# Reading an antibody interface with a heavy metal transport/detoxification protein

The target is a heavy metal transport/detoxification protein: MSTTHTYRVTGMTCGHCVGAVTREVSALEPVTDVQVELETGDVTVRSTRELTHDEIAAAIDEAGYELVS

The starting antibody Fv is: VH: EVQLVQSGAEVKKPGSSVKVSCKASGYTLSDYGISWVRQAPGQGLEWMGEISLILDAIYYAQKFQGRVTITADESTSTAYMELSSLRSEDTAVYYCARLDYTDQAFDYWGQGTLVTVSS VL: NFMLTQPHSVSESPGKTVTISCTRSSGSIRDVPVQWYQQRPGSAPTTVIYRGNERPSGVPDRFSGSIDSSSNSASLTISGLKTEDEADYYCQSDGAKDVYIVFGGGTKLTVL

A model of the two together, with the target as the first chain:
Amino acid sequence: MSTTHTYRVTGMTCGHCVGAVTREVSALEPVTDVQVELETGDVTVRSTRELTHDEIAAAIDEAGYELVS
Amino acid sequence: EVQLVQSGAEVKKPGSSVKVSCKASGYTLSDYGISWVRQAPGQGLEWMGEISLILDAIYYAQKFQGRVTITADESTSTAYMELSSLRSEDTAVYYCARLDYTDQAFDYWGQGTLVTVSS
Amino acid sequence: NFMLTQPHSVSESPGKTVTISCTRSSGSIRDVPVQWYQQRPGSAPTTVIYRGNERPSGVPDRFSGSIDSSSNSASLTISGLKTEDEADYYCQSDGAKDVYIVFGGGTKLTVL
């Protein structure tokens, strides 16, 4: 069972910034895939259940960036 | 305990190739990046490239594009750097270094591998 | 591509304070994190500052980092200098959109 959601993140201005977001979001237990589009700030997450806003916001914050939506 | 252990020193002739290994232990290789950085005698640090298993990508510094190949074998937790068409200017200590993506820093370094290129 | 420029050498007496600069040639210094590494002779580098001003566990608080956007530079400040601080110091940053690591040319710190 799989769900997909795209989030908008601000502050990602470097290549290793993508790695930070990917690592922290991938560490969330339900997450099976993460795709980051640096030019738009889009982070597309595939997971075994929907993530709560608090879960994704905390992972983005831990990576050092800010969730918009 | 995180460790990066590199293969031993090598003496090479101009025009040949060298392949340096970097065996990682104490962590999950796929969660980090591994960069290769060299240092010629008396000189500064020079980044050569990086393999990232979490980003599923390999990056090369433009200066080394076409001469360097970076690979990893997850089953043995070992990264490799191969530099071809060696010249005397390639004489250096070659380091592997682990990139922590959250801190964006090289938090662990291998002991270095001296590669000497001489005729 | 960009460059990070450091002074070639600095020196200061034990107990004093030294500041080592790192100026970025293009792109904003504030937009990409800056790291500082210490390298003693014959040894691999070790991290003393990451993300501009953070210290790894075990690095004394007399090491501090700062960013100055107006000069497009980062600084490493070492207060209460000790003879064991004598080393080469490198700043490091990344490209703004792609992975491209650059080290500064290095600064030799002598503690007299």

The site spans a helical face from G15 to A27, helical E62 and A63, and loop residues including T13, C14, L38 and Y65. Antibody residues always carry "heavy" or "light"; the rest are the target's. Numbering runs sequentially along each chain.

All structures here are computed, and each effect on binding reflects a model's assessment of the interface, not a measurement. Every candidate is built on and compared with the best design so far, the template.

## Candidate 1

Heavy E50Q changes a CDR-H2 glutamate that hydrogen-bonds to H16. Predicted binding is about the same, so the template stays. Glutamine only grazes H16, while heavy D31 replaces heavy Y32 against R23. The hydrogen bond seems dispensable, or its loss is offset.

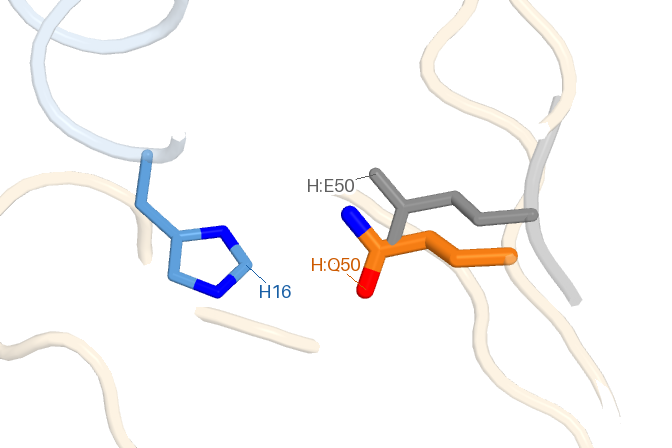
Heavy E50Q beside H16, with the old side chain gray, the new one orange and target residues blue. In every panel, a dashed line is a polar contact in that particular model; only those that persist from model to model count as bonds in the text.

## Candidate 2

Heavy L99F enlarges a CDR-H3 leucine resting against H16. The candidate ties with the template in silico and is set aside. Phenylalanine keeps that contact, suggesting room for a ring but little use for one.

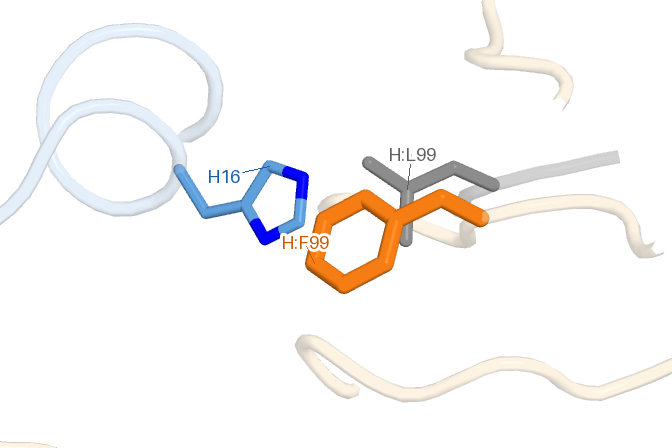
Heavy L99F beside H16.

## Candidate 3

Heavy D100Q neutralizes the CDR-H3 aspartate that forms a salt bridge with R23. This is predicted to destabilize the complex. No reliable binding geometry emerges, so losing the charge pair is a plausible but unconfirmed cause.

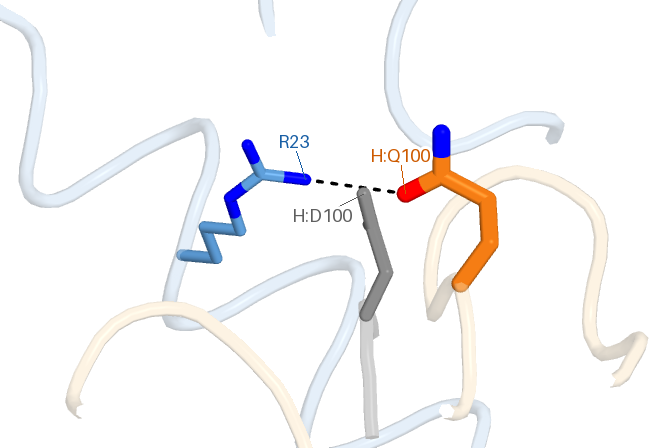
Heavy D100Q with R23.

## Candidate 4

Heavy L99I, light V32Y and light V99E alter residues touching H16, C14 and the G15/H16 pair, respectively. No clear change is predicted, and none is kept. Isoleucine holds H16 and tyrosine adds T13, but glutamate disengages, so gains and losses may cancel.

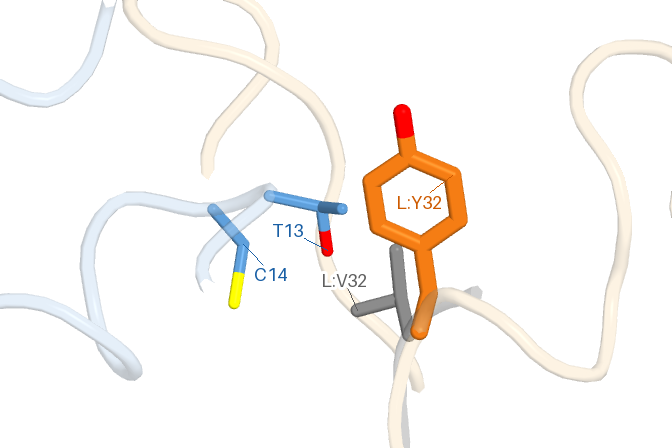
Light V32Y near T13 and C14.

## Candidate 5

Heavy I54Q replaces a CDR-H2 isoleucine lying against T22 and R23, while heavy D31E and light P33F change residues that skim R23 and C14, respectively. A large predicted loss follows, with no dependable pose. Putting a polar amide against the helix may contribute, though the substitutions cannot be separated.

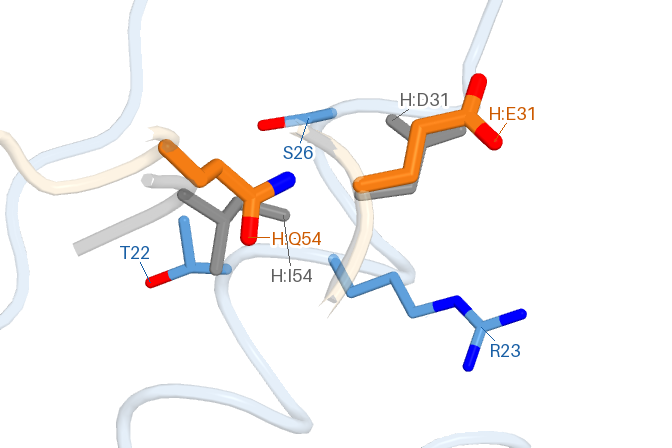
Heavy I54Q and heavy D31E overlaid on the template's pose, with T22, R23 and S26.

## Candidate 6

Heavy D31W, heavy S52M and light V99S come together. The CDR-H1 aspartate grazes R23, the CDR-H2 serine has no steady partner, and the CDR-L3 valine covers G15 and H16. The candidate outperforms in silico and becomes the template.

Tryptophan lies against R23 and S26, with its backbone hydrogen-bonded to R23. Methionine reaches H16, while the new serine makes little contact. The added nonpolar surface on the heavy chain probably outweighs what the light chain gives up.

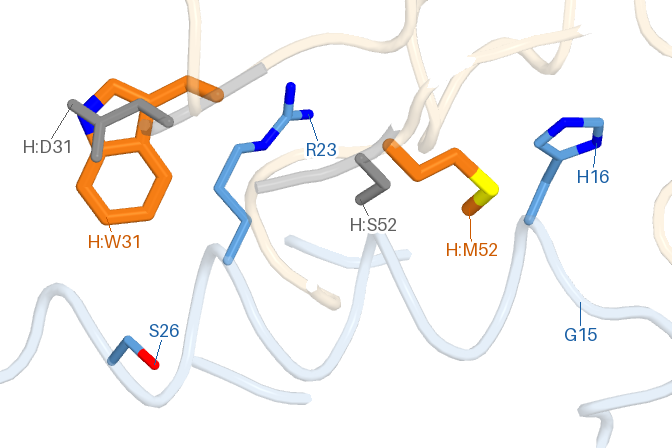
Heavy D31W and heavy S52M with G15, H16, R23 and S26.

## Candidate 7

Heavy L99G removes a side chain contacting H16. It comes with heavy Y32D, at the edge of R23, and light K97L, at the edge of T13 and L38. The set is predicted to diminish binding sharply, and its placement is uncertain. Glycine could leave a cavity or loosen CDR-H3, but it is not tested alone.

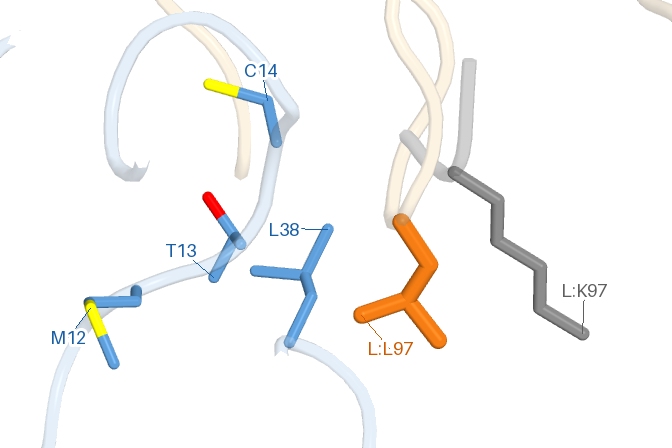
Light K97L near M12, T13, C14 and L38.

## Candidate 8

Heavy L99H puts histidine in place of the leucine against H16. It underperforms in silico. Histidine still meets H16, although heavy E50 no longer presses against that ring. Since phenylalanine is tolerated here, as is isoleucine in combination, polarity is a likelier problem than size.

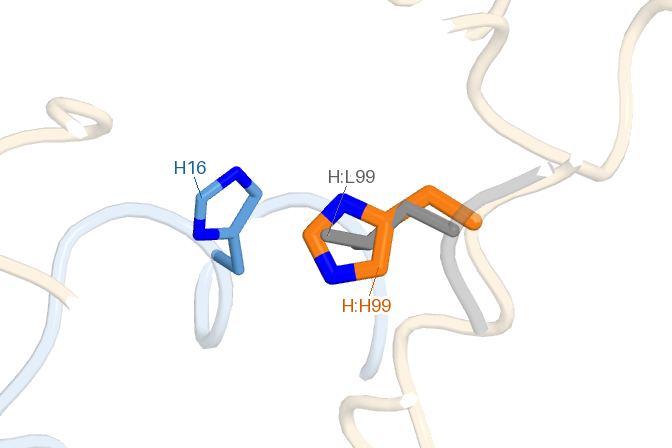
Heavy L99H beside H16.

## Candidate 9

Light A96H enlarges a CDR-L3 alanine that just reaches T13. Predicted binding holds level, and the template is unchanged. Histidine is equally peripheral, which probably explains the indifference.

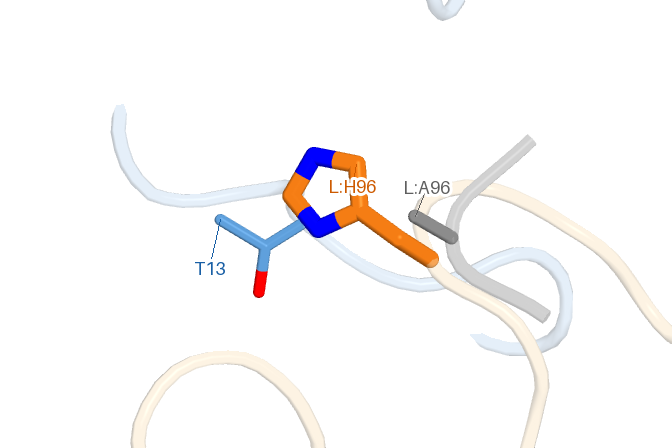
Light A96H near T13.

## Candidate 10

Light S99V returns the starting valine to a position where serine only brushes G15 and H16. This brings a predicted gain and is carried forward. Valine sits against both residues, and light K97 gains a backbone hydrogen bond with T13. A compact nonpolar group likely suits the surface left open by glycine's lack of a side chain.

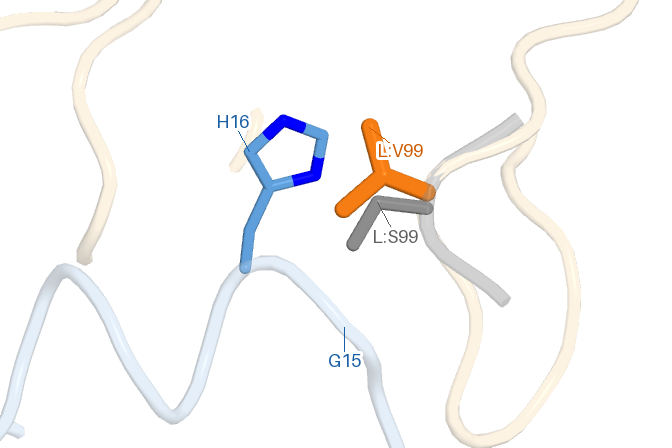
Light S99V with G15 and H16.

## Candidate 11

Heavy W31Y changes the ring against R23 and S26, heavy D100W replaces the salt-bridge partner of R23, and light V32M alters a faint contact with T13 and C14. The candidate underperforms badly in silico, leaving no trustworthy pose. Trading charge for bulk beside R23 is one suspect, consistent with candidate 3.

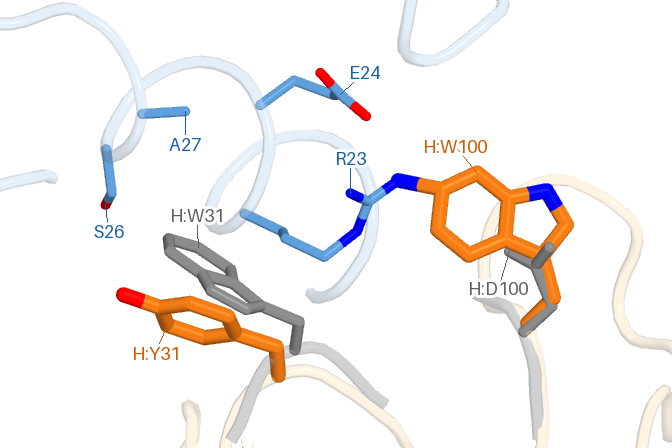
Heavy W31Y and heavy D100W with R23, E24, S26 and A27.

## Candidate 12

Heavy I54W and heavy L55D change the aliphatic pair covering V18, T22 and R23. Light D98P alters a residue whose backbone bonds to that of G15. Together they are predicted to destabilize the complex greatly. The new contacts are unresolved; crowding, a charge beside nonpolar V18 and proline's backbone constraints could each contribute.

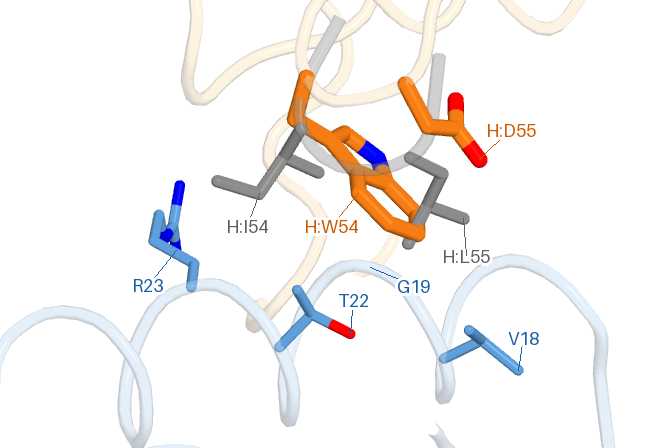
Heavy I54W and heavy L55D with V18, G19, T22 and R23.

## Candidate 13

Heavy W31V shrinks the side chain on R23 and S26, heavy T102Y replaces a hydrogen-bond partner of R23, and light G95V changes a glycine skimming C14 and G15. The result is a predicted loss. Heavy V31 misses S26, heavy Y102 shifts to A63 and G64, and light V95 has no steady partner. Reduced coverage around R23 may be responsible.

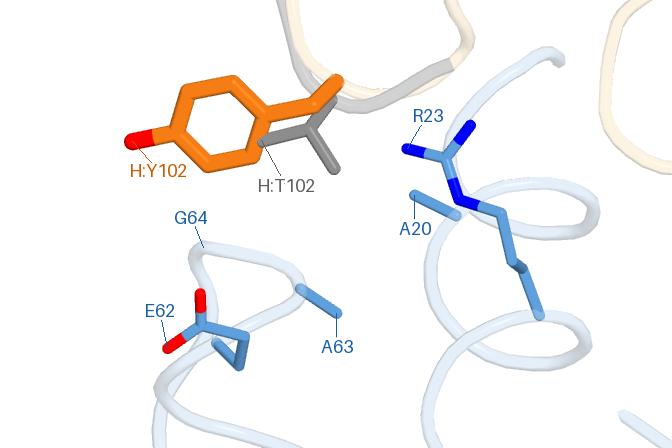
Heavy T102Y with A20, R23, E62, A63 and G64.

## Candidate 14

Heavy I54V trims a contact with T22 and R23, heavy D100E lengthens the acid paired with R23, and light A96R adds charge at the fringe of T13. The predicted loss is large, and no pose can be assigned confidently. Even conservative substitutions may upset the spacing around R23, though the new arginine could also be the cause.

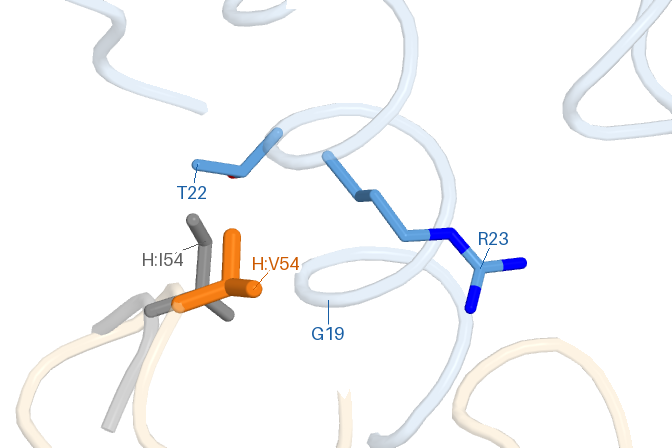
Heavy I54V overlaid on the template's pose, with G19, T22 and R23.

## Candidate 15

Heavy I54Q changes the isoleucine on T22 and R23, light D94P replaces a hydrogen-bond partner of H16, and light V99L enlarges the valine over G15 and H16. This is predicted to diminish binding severely. Without a reliable structure the cause stays open, but disturbing both ends of the helical site may be too much.

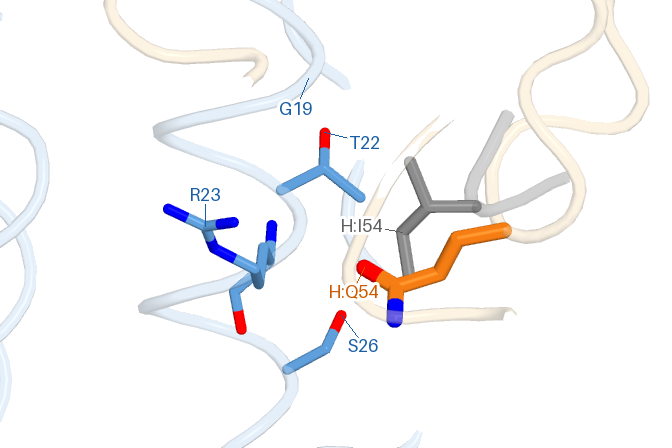
Heavy I54Q overlaid on the template's pose, with G19, T22, R23 and S26.

## Candidate 16

Heavy W31D removes the ring on R23 and S26, light V32P changes a marginal neighbor of T13 and C14, and light K97Y replaces a lysine contacting T13 and L38. The combination is roughly neutral in silico and is not kept.

Aspartate and tyrosine preserve the backbone hydrogen bonds to R23 and T13, and proline settles against C14. These may compensate for lost contacts, which include the heavy D100 salt bridge, so that pairing is apparently not always required.

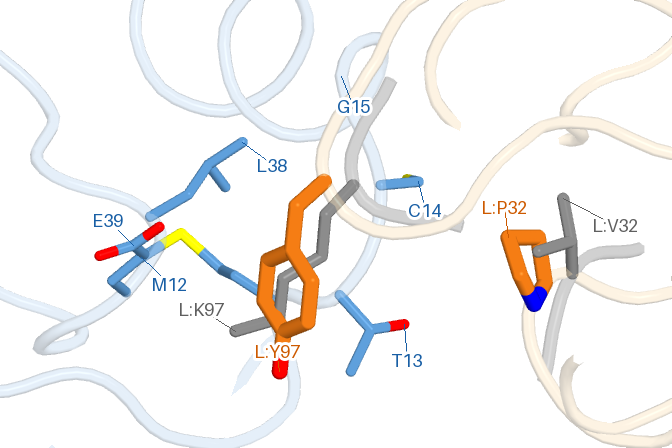
Light K97Y and light V32P near T13, C14 and L38.

## Candidate 17

Heavy Y101W expands the CDR-H3 ring lying across H16, G19 and A20. Light A96L changes a slight contact with T13, and light D98E a backbone partner of G15. The trio is predicted to boost binding and becomes the template.

Tryptophan extends to R23, and light D94 gains a hydrogen bond to the G15 backbone, while heavy M52 leaves H16. Both new light-chain residues make little contact. Broader coverage of the helix is a reasonable explanation, though no candidate isolates it.

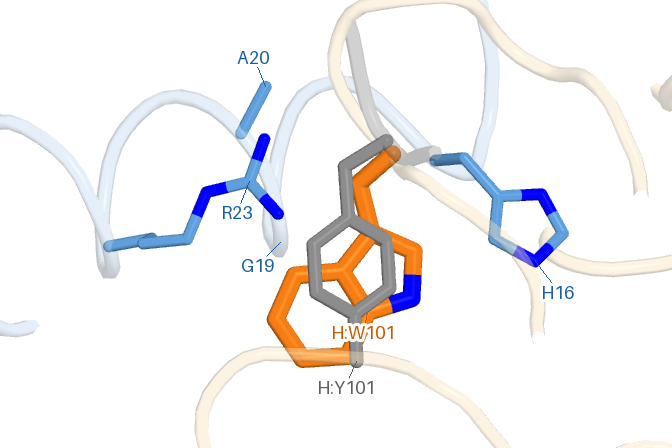
Heavy Y101W with H16, G19, A20 and R23.

## Candidate 18

Heavy T102S, light D31G and light D94K change residues that hydrogen-bond to R23, T13 and the G15/H16 pair, respectively. The candidate underperforms in silico. Serine keeps its R23 bond and adds A63, but glycine leaves T13 and lysine merely brushes C14 and H16. Exposed backbone NH groups at the start of a helix generally suit an acid, so the charge reversal plausibly contributes.

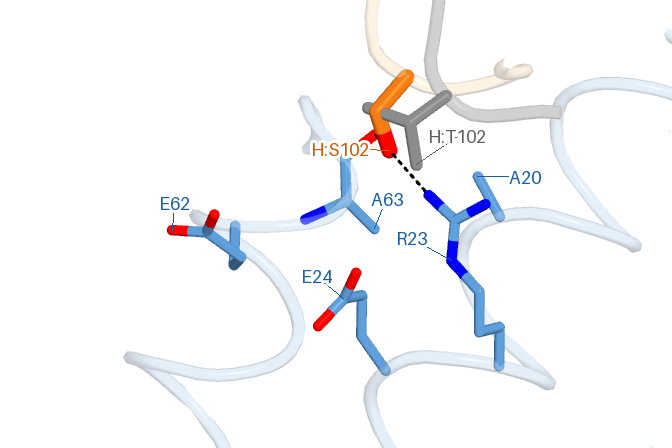
Heavy T102S with A20, R23, E24, E62 and A63.

## The resulting design and the target's preferences

Candidate 17 is the best overall: VH: EVQLVQSGAEVKKPGSSVKVSCKASGYTLSWYGISWVRQAPGQGLEWMGEIMLILDAIYYAQKFQGRVTITADESTSTAYMELSSLRSEDTAVYYCARLDWTDQAFDYWGQGTLVTVSS VL: NFMLTQPHSVSESPGKTVTISCTRSSGSIRDVPVQWYQQRPGSAPTTVIYRGNERPSGVPDRFSGSIDSSSNSASLTISGLKTEDEADYYCQSDGLKEVYIVFGGGTKLTVL

It differs from the start by heavy D31W, heavy S52M, heavy Y101W, light A96L and light D98E. The cumulative predicted gain is large, and the modelled interface is moderately confident.

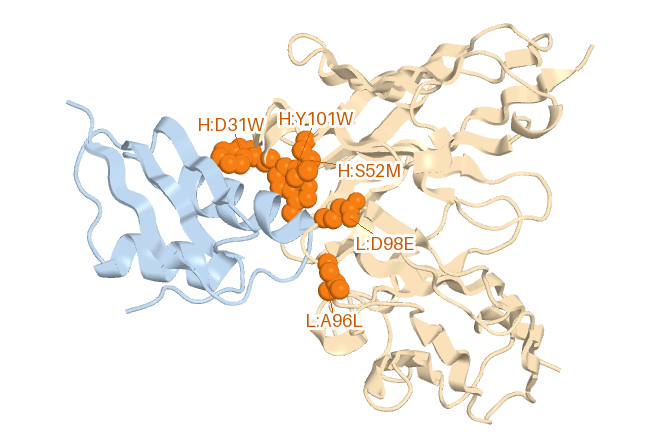
The final complex, with the target pale blue, the antibody pale orange and side chains that differ from the start as orange spheres.

The predictions favor covering the helix from G15 to S26. That means broad aromatics at heavy 31 and heavy 101, and aliphatic side chains at heavy 54 and heavy 55, although this evidence comes from combined substitutions. Single substitutions support aspartate at heavy 100 beside R23, valine at light 99 over G15 and H16, and a nonpolar residue at heavy 99 against H16. Light D94 supplies an acid at the start of the helix, while the backbones of light D31 and light K97 hold T13.

Peripheral light 96 appears more permissive. The predictions argue against neutralizing heavy D100 or placing histidine at heavy 99 and, more tentatively, against polar residues at heavy 54 and heavy 55, or proline or lysine at light 94.